Substitutions in a nanobody against a DUF2141 protein from Chitinilyticum

The nanobody covered a surface of a DUF2141 domain-containing protein from Chitinilyticum that consisted mostly of beta strands, with some adjoining loops. Acidic and basic side chains lay there alongside leucines and an isoleucine. All structures and binding effects described here were computed, and none was measured.

Target sequence, possibly one domain of the protein: MIRLAALGLSLGALLASVSAWACEDLKVRARPGLSVNVDHVRHGDLLTVFLSVQQFGKTPASFAGDAISITDQHGQRYYPLERRGALHGPLAPSAAAQKAELIFDLKGDSLAQTLELR

Starting nanobody: QVQLQESGGGLVQAGSSLRLACAATGSSLSDFIVGWYRQAPGKQRGMVAIILPLGATVYADSVKGRFTISRDNAKNTVYLQMNSLKPEDTATYYCSAQKSLGPGGWGDAIDYWGQGTQVTVSS

This is the structural model for those sequences.
């Protein structure tokens, strides 16, 4: 996995950049008519995913309790502890992408691989 | 900026209760992820409890059922109620506040830490 990080071949900077990206290049699967971009992923005791989302469908997109999930490298599924911003409630159709935040409690050695918004 | 001050630590007997407080100045904690962490000598700092901006909580397995984290936004303070204390709870307890970047911002996450309050539980 290669990103446009700072200094591409500096060993110190490259190693730091690779460490920052070694955990995730988070793949997104979204329902038809929904555009989802992952703007940033923050790692710590909790995983925070910052998103830009846009509903192109005719009606608001609602997400049932299990409709938003992350699957880790072992196939274990996790659901958000909190959904903030545009995904707090139904996502209205809009001409512009709207911002959202999802917070997860991943356990053990879990690494987020796939974010799903069904 | 945010400044955090812990209080409420002390020396107590096993089975006792204590309530720690983490008071903030400089900014409201209402949009922060706030956590209590503890570190015993020679050990790594470990998570004890976290409270999220909308009220969700996470606890370390070793404290579930005994400790309760809560938030009082009017007092800009986060509490840790510690019941049924055990000698293994002996540590310096730190408050941490992490600003949620929200949908509009990322890349300059800042973690704020208090100076710690000592909790000692004697058998």
């Amino acid at each position: 996995m290669i990103r446009l990080a700072a200094l591409g071949l500096s060993l110190g900077a490259l190693l730091a950049s690779v460490s920052a990206w070694a955990c995730e290049d988070l793949k997104v699967r979204a329902r038809p008519g929904l555009s989802v971009n992952v703007d940033h992923v923050r790692h710590g005791d909790l995983l925070t995913v910052f998103l830009s989302v846009q509903q192109f469908g005719k009606t608001p997109a609602s997400f049932a309790g299990d409709a938003i999930s992350i699957t880790d490298q072992h196939g274990q599924r996790y659901y958000p502890l909190e959904r903030r911003g545009a995904l707090h409630g139904p996502l209205a159709p809009s001409a512009a992408a709207q911002k959202a935040e999802l917070i997860f409690d991943l356990k053990g050695d879990s690494l987020a691989q796939t974010l799903e918004l069904r | 900026q945010v400044q955090l001050q812990e209080s409420g630590g002390g020396l107590v007997q096993a089975g006792s209760s204590l309530r720690l407080a983490c008071a903030a100045t400089g900014s409201s904690l209402s949009d922060f992820i706030v956590g209590w962490y503890r570190q015993a000598p020679g050990k790594q700092r470990g998570m004890v409890a976290i409270i999220l901006p909308l009220g969700a909580t996470v606890y370390a397995d070793s404290v579930k059922g005994r400790f309760t984290i809560s938030r009082d936004n009017a007092k800009n303070t986060v509490y840790l109620q510690m019941n049924s204390l055990k000698p293994e709870d002996t540590a310096t307890y730190y408050c941490s506040a992490q600003k949620s970047l929200g949908p509009g911002g990322w890349g300059d996450a800042i973690d704020y830490w208090g100076q710690g309050t000592q909790v000692t539980v004697s058998s």

Residues are numbered sequentially along each chain, without an antibody numbering scheme. At the start, the binder's CDR2 lay against target L46, L81, E82, R84 and I103, while CDR3 reached target D39, H40, R42, R84 and E101. Binder framework residues Y37 and M47 met target D45. Each mutant was made from, and compared with, the best design so far, called the reference. Substitutions always refer to the binder.

The first mutant was G55T+D111N. G55 in CDR2 made a backbone hydrogen bond to target E82, and D111 in CDR3 formed a salt bridge with target R42. The pair was predicted to impair binding severely, and the starting design remained the reference. No reliable complex emerged. Threonine may have strained a turn suited to glycine, and asparagine removed the charge of the salt bridge, but the two effects could not be separated.

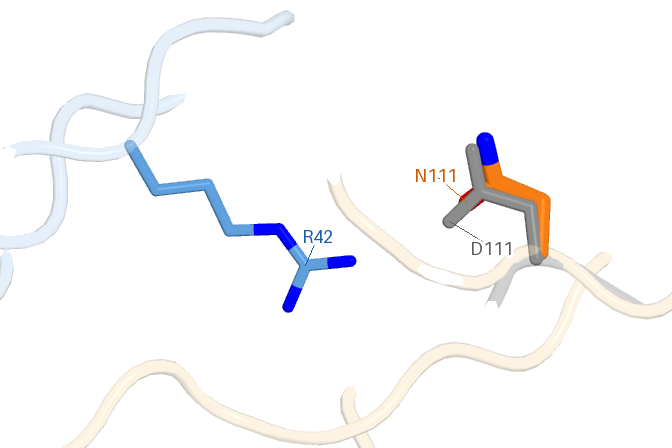
D111N near target R42, overlaid on the earlier pose, with the old side chain gray, the new one orange and target residues blue. These views use one predicted model apiece and draw its polar contacts as dashes; only those that persist from model to model count as bonds in the text.

A109E changed a CDR3 alanine that only grazed target R42. This mutant was more likely to bind, by the model, and became the reference. The glutamate lay against target H40 and hydrogen-bonded to it. Elsewhere in the loop, binder L101 gained a backbone hydrogen bond to target R84 and contact with target K99 and A100. An acidic side chain probably suited the neighborhood of histidine and arginine and helped seat CDR3.

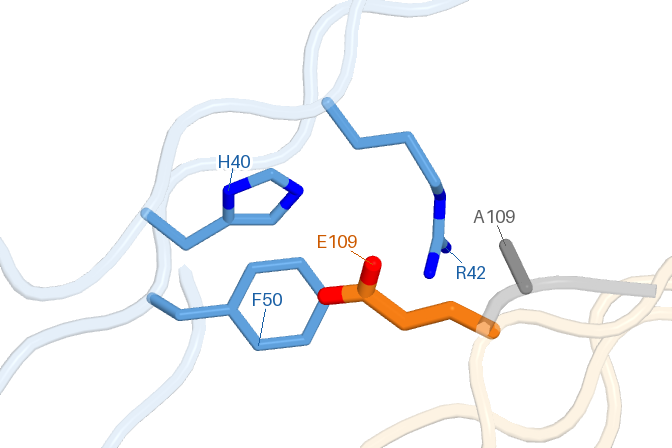
A109E with target H40, R42 and F50.

S28I+P53R combined a change at a CDR1 serine that had no lasting target contact with one at a CDR2 proline resting on target R84. Affinity was expected to fall sharply, and the mutant was dropped. Its placement on the target was uncertain. Arginine beside arginine could have been repulsive, although a contribution from S28I could not be excluded.

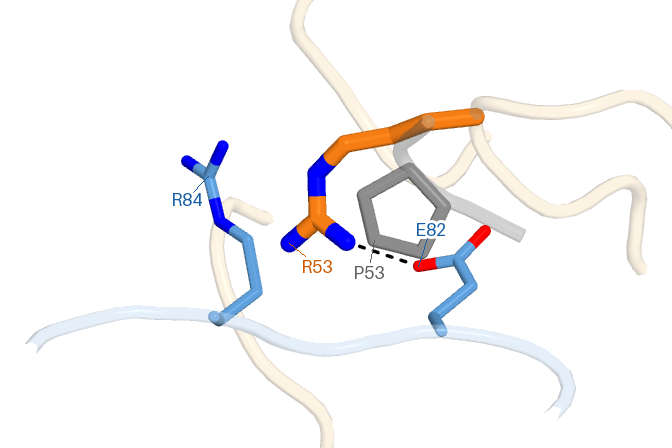
P53R with target E82 and R84.

L52F altered the CDR2 leucine that nestled among target L46, L81, E82 and I103. It was predicted to destabilize the complex greatly and was not kept. The model found no convincing docking arrangement. Since phenylalanine is also hydrophobic, the likely difficulty was shape: a broad, rigid ring may not fit where a branched leucine did.

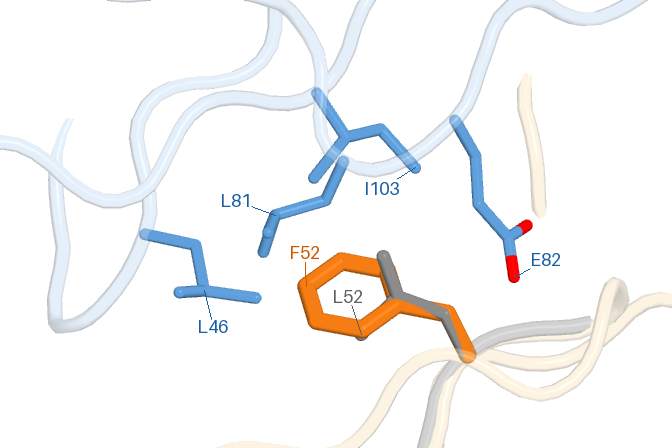
L52F overlaid on the earlier pose, among target L46, L81, E82 and I103.

In P53R+Q98A, the proline against target R84 was replaced together with a CDR3 glutamine that touched and hydrogen-bonded to target R42. The mutant was far less likely to bind, by the model, so the reference stood. No dependable pose was obtained. Alanine could not supply the glutamine's side-chain hydrogen bond, and the recurrence of P53R cast suspicion on that arginine without isolating it.

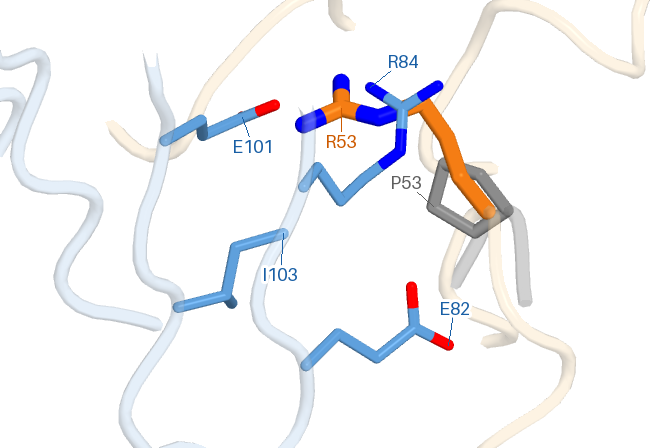
P53R overlaid on the earlier pose, near target E82, R84, E101 and I103.

L52K+E109I changed both the leucine in the patch around target L46 and I103 and the glutamate bonded to target H40. A large loss of affinity was expected, and neither substitution was retained. The binder had no well-defined position. Plausibly both sites were mismatched, with a charge entering a greasy patch and a hydrocarbon replacing a hydrogen-bond acceptor.

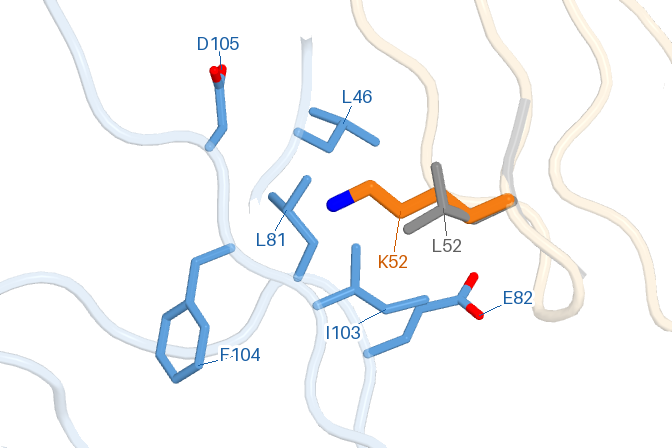
L52K overlaid on the earlier pose, with target L46, L81, E82, I103, F104 and D105.

L52F+L101M paired the same CDR2 site with a CDR3 leucine whose backbone bonded to target R84 and E101 and which lay along target K99, A100 and E101. The combination was predicted to impair binding heavily and was set aside. It gave no trustworthy complex, but L52F had done that alone, so little was learned about methionine.

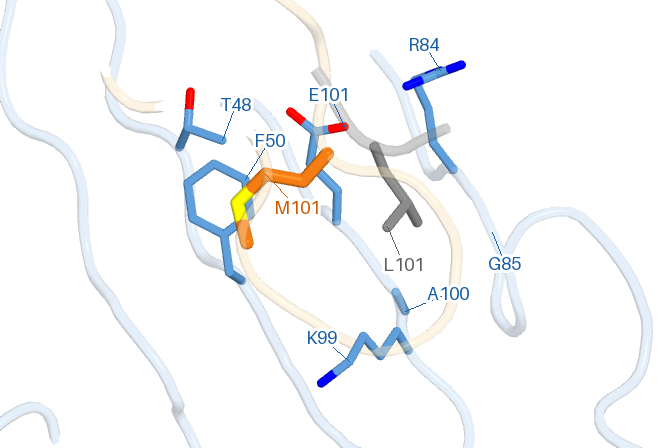
L101M overlaid on the earlier pose, with target T48, F50, R84, G85, K99, A100 and E101.

P53E+L54R replaced neighbors in CDR2. Both touched target R84, and L54 also contacted target E82 and bonded to it through the backbone. The model made this mutant much less likely to bind, leaving the reference unchanged. Its pose was unresolved. Although the new charges might seem to complement R84 and E82, the loop may have depended more on proline's rigidity and leucine's nonpolar surface.

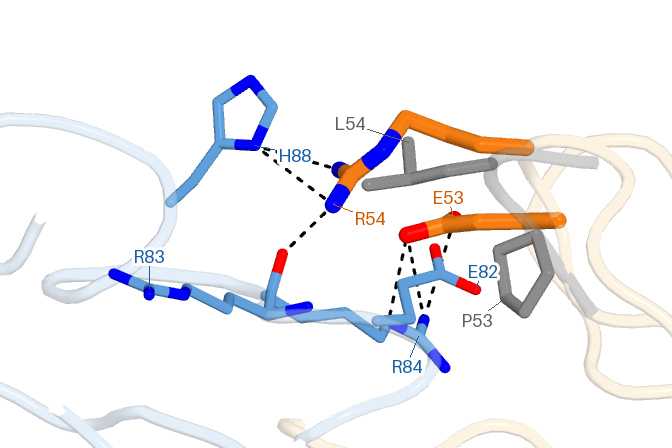
P53E and L54R with target E82, R83, R84 and H88.

P53M+S100H exchanged the proline on target R84 and a CDR3 serine that hydrogen-bonded to target R84 and E101. Marked destabilization of the complex was predicted, and the pair was discarded. The model could not place the binder with confidence. Histidine may have been too bulky for the serine's position, or methionine too flexible for the proline's.

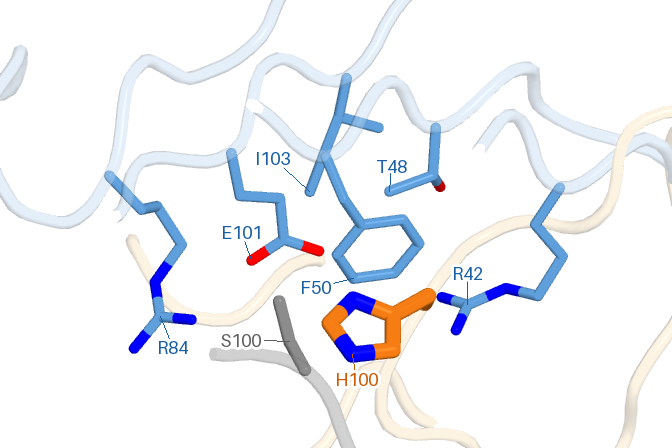
S100H overlaid on the earlier pose, with target R42, T48, F50, R84, E101 and I103.

D31Y+L101Y put tyrosines in place of the CDR1 aspartate that formed a salt bridge with target R84 and the leucine lying along target K99 to E101. It was expected to reduce affinity greatly and went no further. No credible arrangement was found. Loss of the charge pair or crowding in CDR3 could each have been responsible.

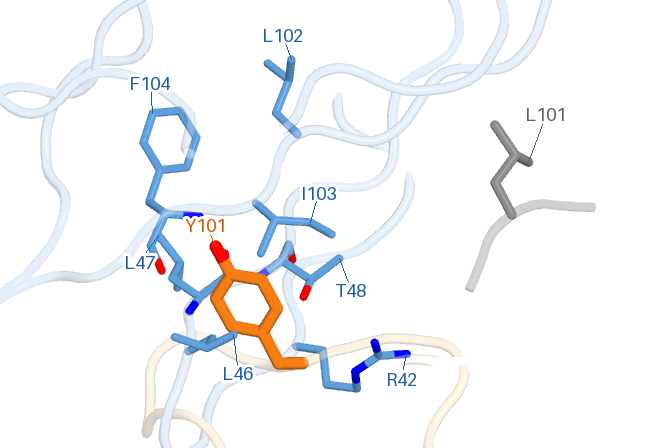
L101Y overlaid on the earlier pose, with target R42, L46, L47, T48, L102, I103 and F104.

V58Y enlarged a CDR2 valine that touched target D105. This substitution was predicted to impair binding strongly and was not adopted. The binding geometry became uncertain. The valine's modest contact did not explain so large an effect, though the ring may have lacked room.

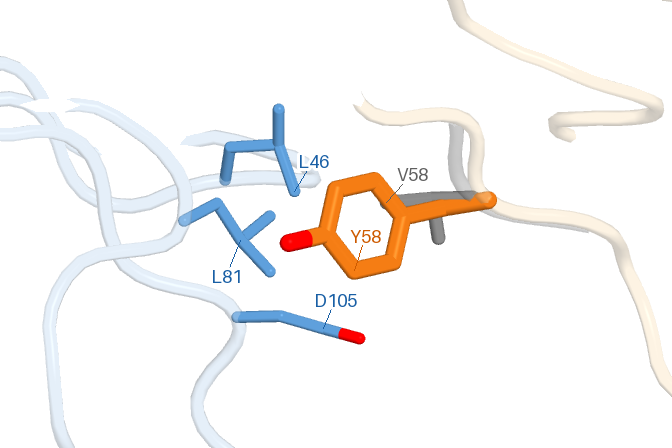
V58Y overlaid on the earlier pose, near target L46, L81 and D105.

I50N+E109D changed a CDR2 isoleucine that leaned on target L46 and the glutamate bonded to target H40. The pair was expected to enhance affinity substantially and became the reference, replacing A109E. N50 still touched L46, while D109 kept the hydrogen bond to H40 and now lay against target R42. Binder I33 gained contact with target L46, and binder A56 with target L81, whereas binder S100 lost its bond to target R84. The shorter acid may have fitted better beside R42, and asparagine may have let neighboring residues settle closer, but neither substitution was tested alone.

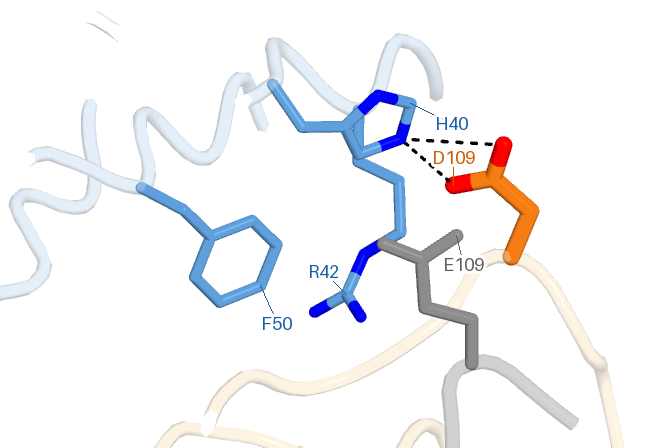
E109D with target H40, R42 and F50.

L101D introduced an acid at the leucine that lay on target K99, A100 and E101 and made backbone bonds to target R84 and E101. The mutant was far less likely to bind, by the model, and was rejected. No reliable pose remained. Aspartate could in principle make the same backbone bonds, so the likelier causes were lost nonpolar contact and a negative charge close to target E101.

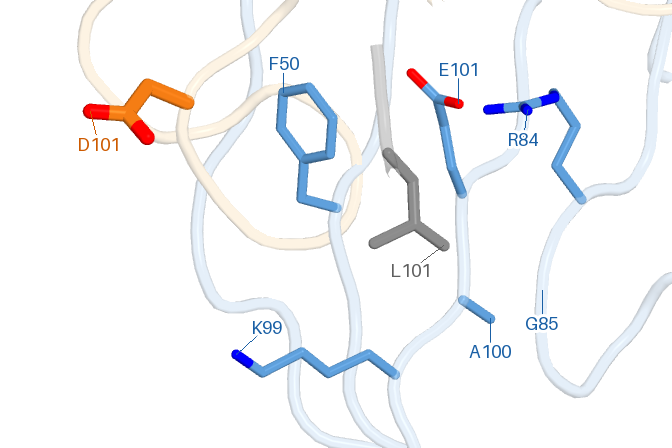
L101D overlaid on the earlier pose, with target F50, R84, G85, K99, A100 and E101.

P53V replaced only the proline resting on target R84. It was predicted to destabilize the complex considerably, and the reference was retained. Here a pose was still obtained: valine touched R84 and added a backbone hydrogen bond to target E82, and binder S100 regained its bond to R84. However, binder I33 lost contact with target L46, and binder D109 with target R42. These exchanges did not clearly account for the size of the effect. Proline may have held CDR2 in shape, which would fit the poor showing of every mutant that replaced it.

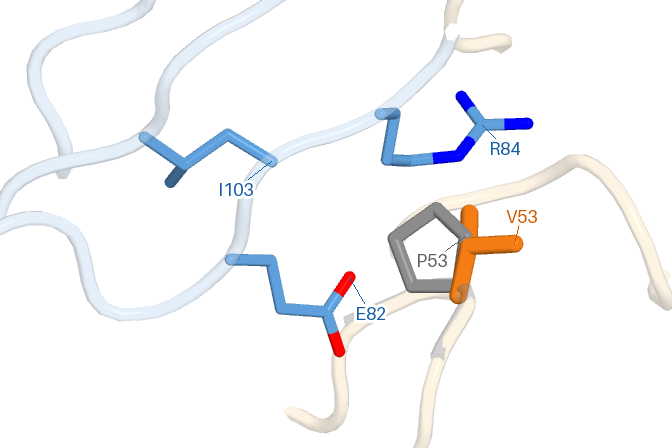
P53V with target E82, R84 and I103.

L52Y placed tyrosine at the leucine surrounded by target L46, L81, E82 and I103. A steep drop in affinity was expected, and it was not carried forward. As with phenylalanine, no convincing complex formed in the model, reinforcing the inference that this site had little room for a ring.

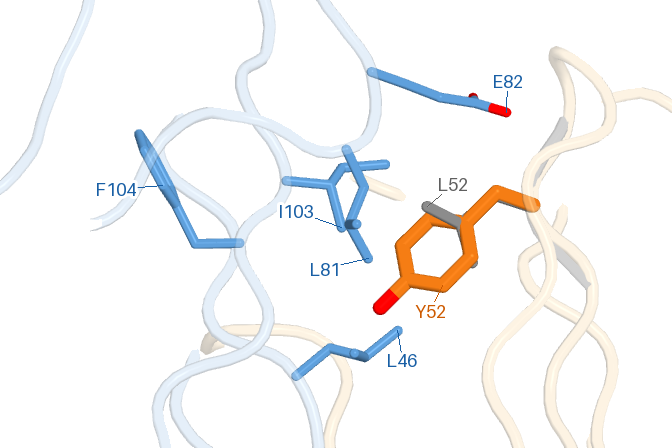
L52Y overlaid on the earlier pose, among target L46, L81, E82, I103 and F104.

The best design overall was the I50N+E109D mutant, which differed from the start by I50N+A109D. It had a confidently modelled interface and was predicted to bind far better than the starting nanobody.

Final nanobody: QVQLQESGGGLVQAGSSLRLACAATGSSLSDFIVGWYRQAPGKQRGMVANILPLGATVYADSVKGRFTISRDNAKNTVYLQMNSLKPEDTATYYCSAQKSLGPGGWGDDIDYWGQGTQVTVSS

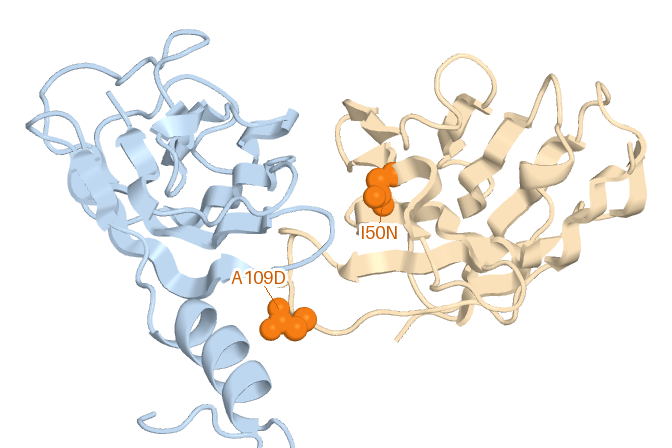
The final complex, with the target pale blue, the binder pale orange and side chains differing from the start as orange spheres.

For this target, the predictions favored a CDR2 with leucine at binder position 52 against target L46, L81 and I103, proline at 53 against target R84, and the backbone of 54 to 56 bonded to target E82. In CDR3 they favored leucine at 101 along target K99 to E101 and an acid at 109 beside target H40 and R42, best as aspartate together with asparagine at 50. The final interface also included binder D31 paired with target R84, binder Y37 and M47 on target D45, and binder W106 against target D39, F50, L51 and K99, although their individual importance was not tested. The clearest things to avoid, by the model, were aromatic rings at 52, tyrosine at 58, aspartate at 101 and loss of the proline at 53.